# Mutations at the interface of a minibinder with MeaB

The target was MeaB, the methylmalonyl-CoA mutase-associated GTPase, from Flavobacteriia.

Target sequence: MAINPNFHAPEREHWNVPALAEGIRRGDRSALARGITLVESDLSTDQGAAAELLTKLQPEPSDQPSSFRLGITGNPGAGKSTLIEALGTHWSEAGHRVAVLAIDPSSSQHHGSILGDKTRMEMLGKATGAFIRPSPSAGALGGIHSQTSEVIQLFEAAGFSRIVIETVGVGQNETAIQGVVDFTLLVALPGAGDEVQGLKRGVMEAADLIWVNKADGAHKAAAEQAAGQLRQALGLFNRADDQHVEVLVGSALDQASLTPLWDALDRGLRWGWASDRTVERRRAQKRTHMTRRIQAGLWSEALDQGQSVLAELEEKVANGELSPTEGALEFLRHLSAKHR

Starting binder: MSLSDFLRELRHNTMEIIDLLRGIDDEGERAEKVHMFHSMERFRAKQNVRNPADLEAILLFLAAIEDAYDNGKNLDEQLERIRELADAFFVEEN

All structures and effects on binding were computed rather than measured.

## The second helix

In this binder, M36E was predicted to boost binding. Glu36 lay against the target's Pro134, as methionine had. Elsewhere, binder Asp67 gained a salt bridge to target Arg12, and binder Ser39 lost its hydrogen bond to target Arg133. These shifts did not clearly explain the gain. The mutant became the working design.

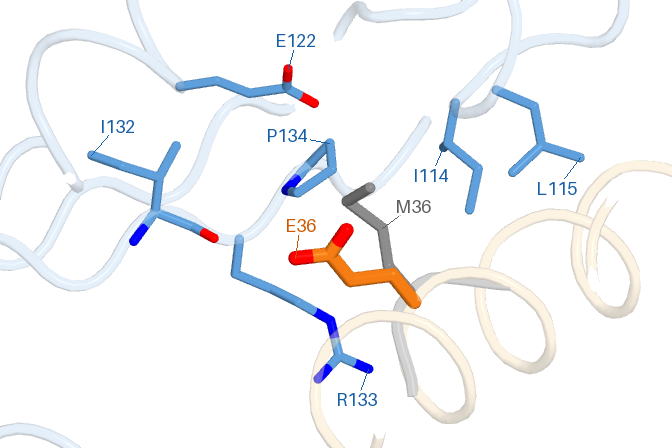
M36E near target Arg133 and Pro134, with the old side chain gray, the new one orange and target residues blue. The close-ups each come from a single predicted structure, whose polar contacts are dashed; some don't hold up in repeat predictions, and the text doesn't count them.

The pair R42Q and R44H was likely a wash for predicted binding. Binder Arg42 had formed a salt bridge with target Asp42 and a hydrogen bond with His145. Glutamine gave up both but hydrogen-bonded to Asp42, while binder His44 reached target His111 from a position that had lacked steady contact. Losses and gains may have cancelled, and neither mutation was kept.

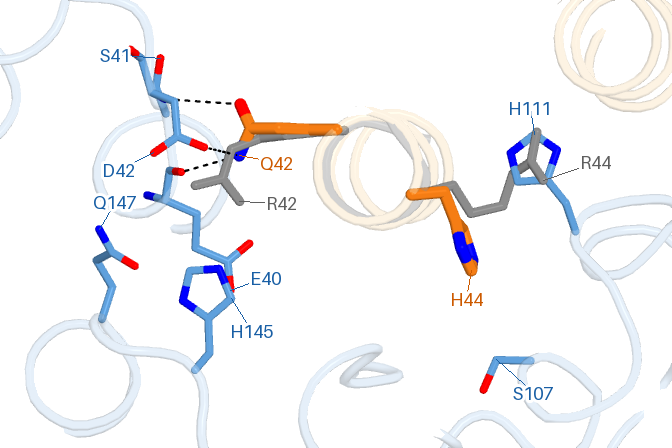
R42Q and R44H with target Glu40, Asp42, His111 and His145.

With S39N, the predicted affinity fell sharply, and the mutation was discarded. Binder Ser39 had hydrogen-bonded to target Glu40. Asparagine instead pressed against the target's Arg133 and bonded to the backbone of Pro134. This site probably suited a small hydroxyl, with the longer amide too bulky or poorly placed to serve the same partner.

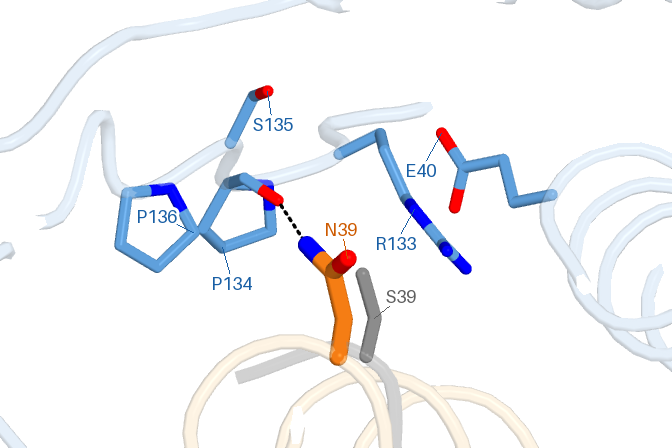
S39N with target Glu40, Arg133 and Pro134.

The F43E mutant was a comparable predicted binder to the working design and was not adopted. Binder Phe43 had covered target Pro136 and Ala138. Glutamate retained the proline contact and hydrogen-bonded to target His145, but brought its negative charge close to target Asp42. Repulsion may have offset the new bond.

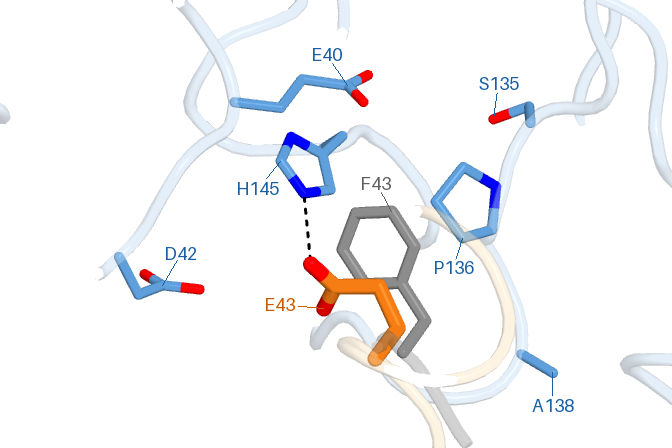
F43E with target Asp42, Pro136, Ala138 and His145.

With E32V in place, the modelled binder plausibly held the target just as well. Valine preserved the packing of binder Glu32 against target Arg29 and Phe131 but could not form its salt bridge with Arg29. That charge pair therefore appeared dispensable, although the working design retained glutamate.

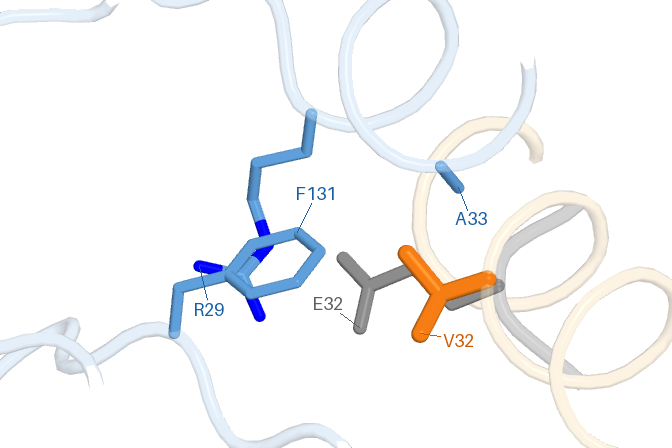
E32V with target Arg29 and Phe131.

## The third helix and its neighbour

D70Y was predicted to strengthen binding and was carried forward. Binder Asp70 had formed a salt bridge with target Arg34, whereas tyrosine simply rested against it. Meanwhile, binder Asp26 gained a salt bridge to target Arg29, binder His35 gained a hydrogen bond to target Arg133, and the bond from binder Ser39 to target Glu40 disappeared. A neutral side chain may have let the helices settle more favorably.

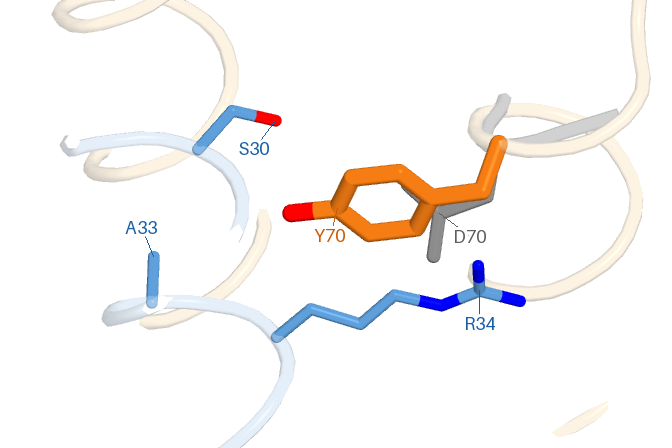
D70Y with target Ser30, Ala33 and Arg34.

L59F likely made no difference to computed binding and was left behind. Binder Leu59 had only grazed target Asp42 and Leu43, and the larger ring made fuller contact with both. However, binder Asp67 and Asn71 lost their contacts with target Glu13, so the added packing may have been paid for farther along the helix.

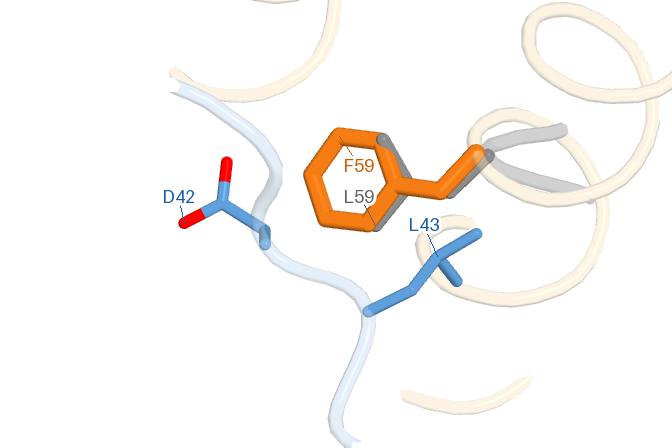
L59F with target Asp42 and Leu43.

With H35S and E66S together, the predicted affinity rose, and this mutant became the working design. Binder Ser35 kept the histidine's hydrogen bonds to target Thr37 and Arg133 and added one to the backbone of Ala33, while giving up packing on Ile36 and Arg133. Binder Ser66 hardly reached target Thr37, to which glutamate had been bonded. The bond from binder Ser39 to target Glu40 also returned. Smaller side chains may have eased crowding around Thr37, but neither mutation could be credited alone.

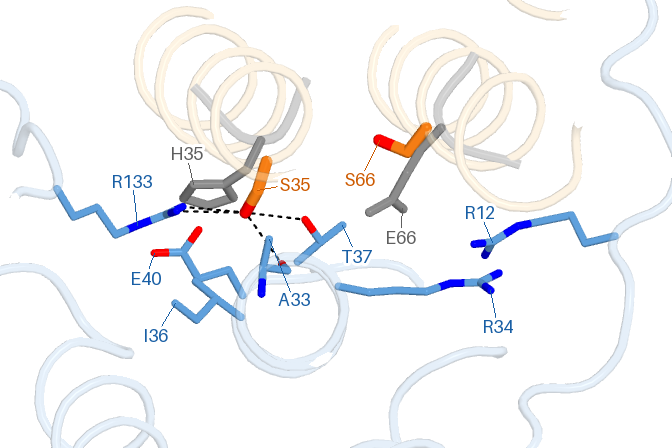
H35S and E66S with target Ala33, Ile36, Thr37 and Arg133.

The mutant carrying S66Q and Y70Q was predicted to match the working design, which stayed unchanged. Binder Gln66 restored the hydrogen bond and packing with target Thr37. Binder Gln70 lay against target Arg34, as tyrosine had, and also touched Trp15, while binder Asn71 lost its bond to Arg34. Barring compensation between the mutations, neutral amides seemed acceptable at both positions.

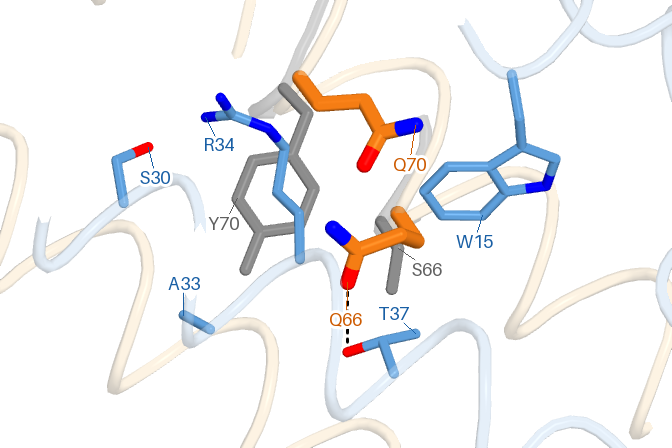
S66Q and Y70Q with target Trp15, Arg34 and Thr37.

## The edges of the second helix

With Q47E, the binder plausibly bound as before in the model. Binder Gln47 had merely brushed target Ala138 and Gly139, and glutamate only skimmed Gly139. The new charge found no partner, and the mutation was dropped.

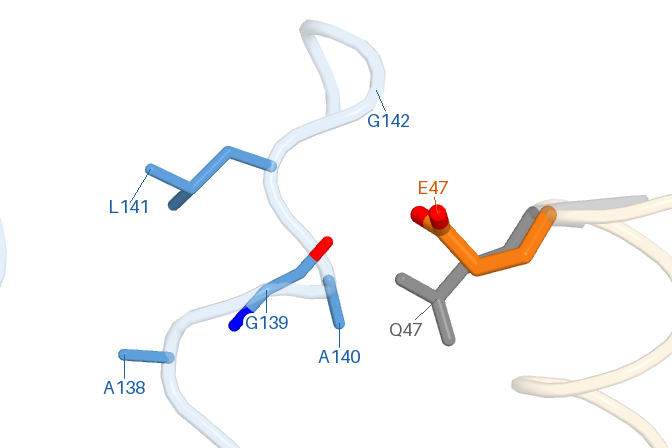
Q47E with target Ala138 and Gly139.

In this binder, G28D did not alter predicted binding and was not kept. Binder Gly28 had made only marginal contact with target Arg29. Aspartate leaned on that arginine and hydrogen-bonded to target Ser30, but also approached the target's own Asp28. The like charges may have cancelled any benefit.

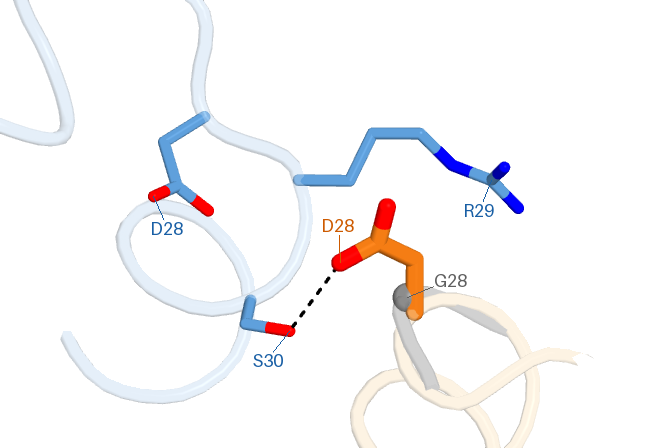
G28D with target Asp28, Arg29 and Ser30.

Q47R was likely neutral for predicted binding and was set aside. Like the binder's original glutamine, arginine scarcely met the target, brushing only Ala138. Since neither charge had mattered here, position 47 probably lay too far toward the rim to contribute.

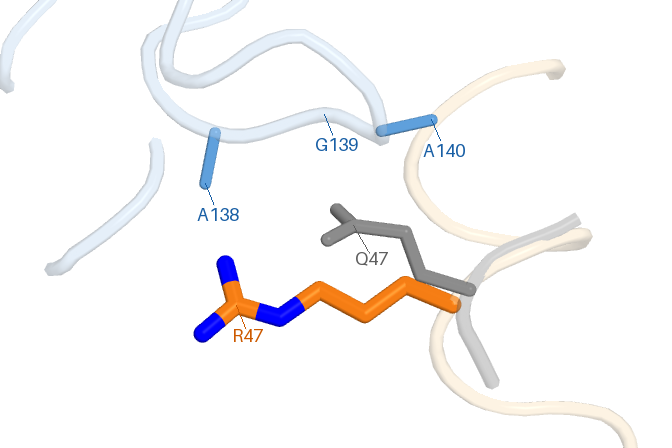
Q47R with target Ala138 and Gly139.

## The first helix

With E16L and K46R, the predicted affinity stayed where it was, and the pair was not retained. Binder Glu16 had hydrogen-bonded to the backbone of target Ile114, whereas leucine made a nonpolar contact with target Leu115. Binder Arg46 preserved the lysine's salt bridge and packing with target Asp42, suggesting that either basic side chain could serve.

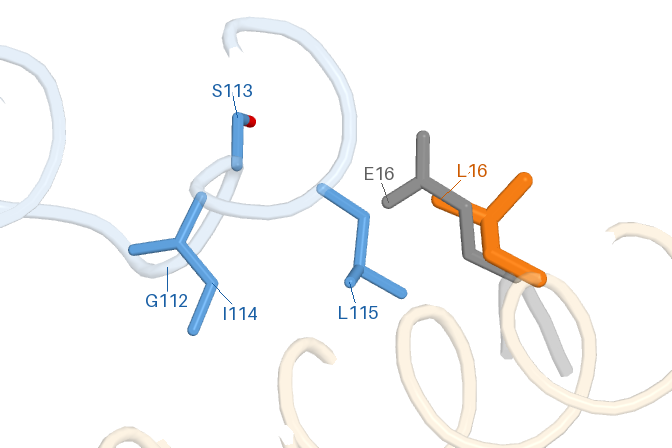
E16L with target Ile114 and Leu115.

The mutant with E16L alone was also a comparable predicted binder, and it too was passed over. This time binder Leu16 had no lasting contact with the target. As in the double mutant, binder Tyr70 gained a hydrogen bond to target Thr37. Either the glutamate's bond to target Ile114 contributed little, or such distant adjustments made up for it.

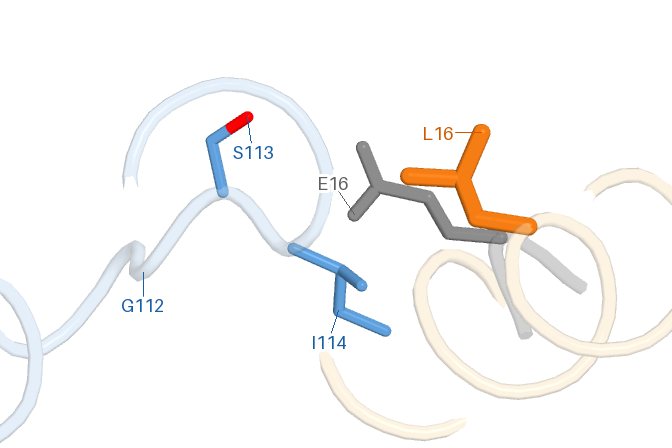
E16L with target Gly112, Ser113 and Ile114.

## The tail and the Arg34 patch

With E93D in place, the modelled binder plausibly bound no differently. Glu93, in the binder's tail, had lain against target Met1 and Ala2. The shorter aspartate hydrogen-bonded to their backbones but packed only on Met1. This looked like an even trade, and glutamate remained.

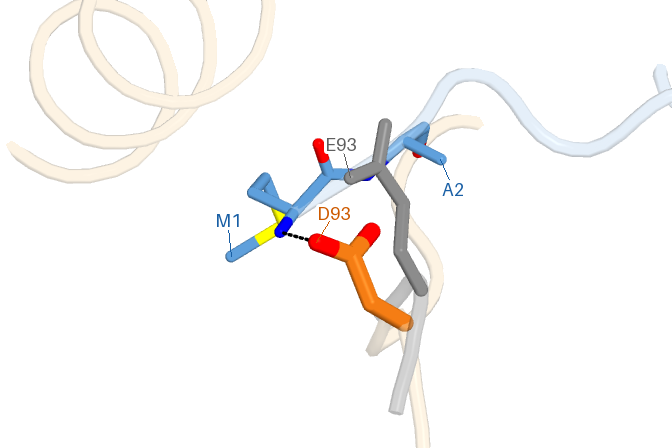
E93D with target Met1 and Ala2.

Y70N left predicted binding unchanged and was not adopted. Asparagine sat against target Arg34 much as binder Tyr70 had, although binder Asn71 lost its hydrogen bond to that arginine. The aromatic ring thus seemed unnecessary. The earlier gain may have come from removing the aspartate, though that residue was not retested in this background.

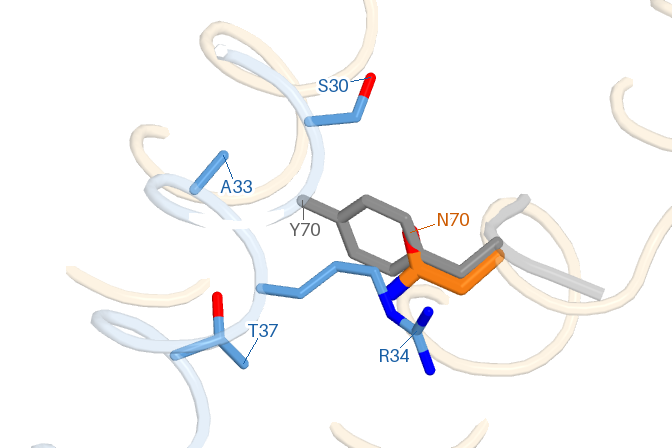
Y70N with target Arg34 and Thr37.

## The complete interface

The best design combined H35S, M36E, E66S and D70Y. It was predicted to bind far better than the starting binder, and its interface was modelled with confidence.

Final binder: MSLSDFLRELRHNTMEIIDLLRGIDDEGERAEKVSEFHSMERFRAKQNVRNPADLEAILLFLAAISDAYYNGKNLDEQLERIRELADAFFVEEN

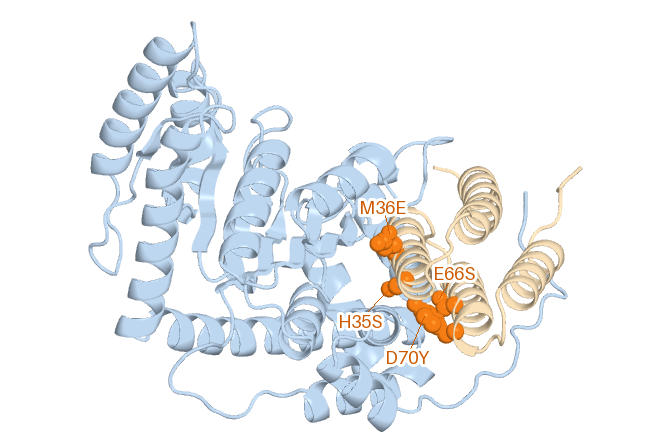
The whole final complex, with the target pale blue, the binder pale orange and side chains that differ from the start as orange spheres.

The predictions favored small polar side chains at the centre, facing target Ala33, Thr37, Glu40 and Arg133. Serine suited binder position 39 and, as a pair, positions 35 and 66, although glutamine also appeared acceptable at 66. Glutamate was preferred to methionine at position 36, beside target Pro134. Position 70, against target Arg34, did well with a neutral residue, whether aromatic or amide.

Around this centre, binder Arg42 and Lys46 offered positive charge to target Asp42, and binder Asp26 and Asp67 offered negative charge to target Arg29 and Arg12. Binder Leu7, Ile58, Leu85 and Phe89 provided a nonpolar bed for the target's N-terminal segment, notably Ile3 and Phe7, while binder residues 88, 89 and 91 held it through backbone hydrogen bonds. That region persisted from start to finish, but its importance was not directly tested.

The clearest thing to avoid was asparagine in place of binder Ser39. The predictions also gave no reward for acids placed near target Asp28 or Asp42, or for either charge at binder position 47. They favored a good fit at the centre over extra contacts at the rim.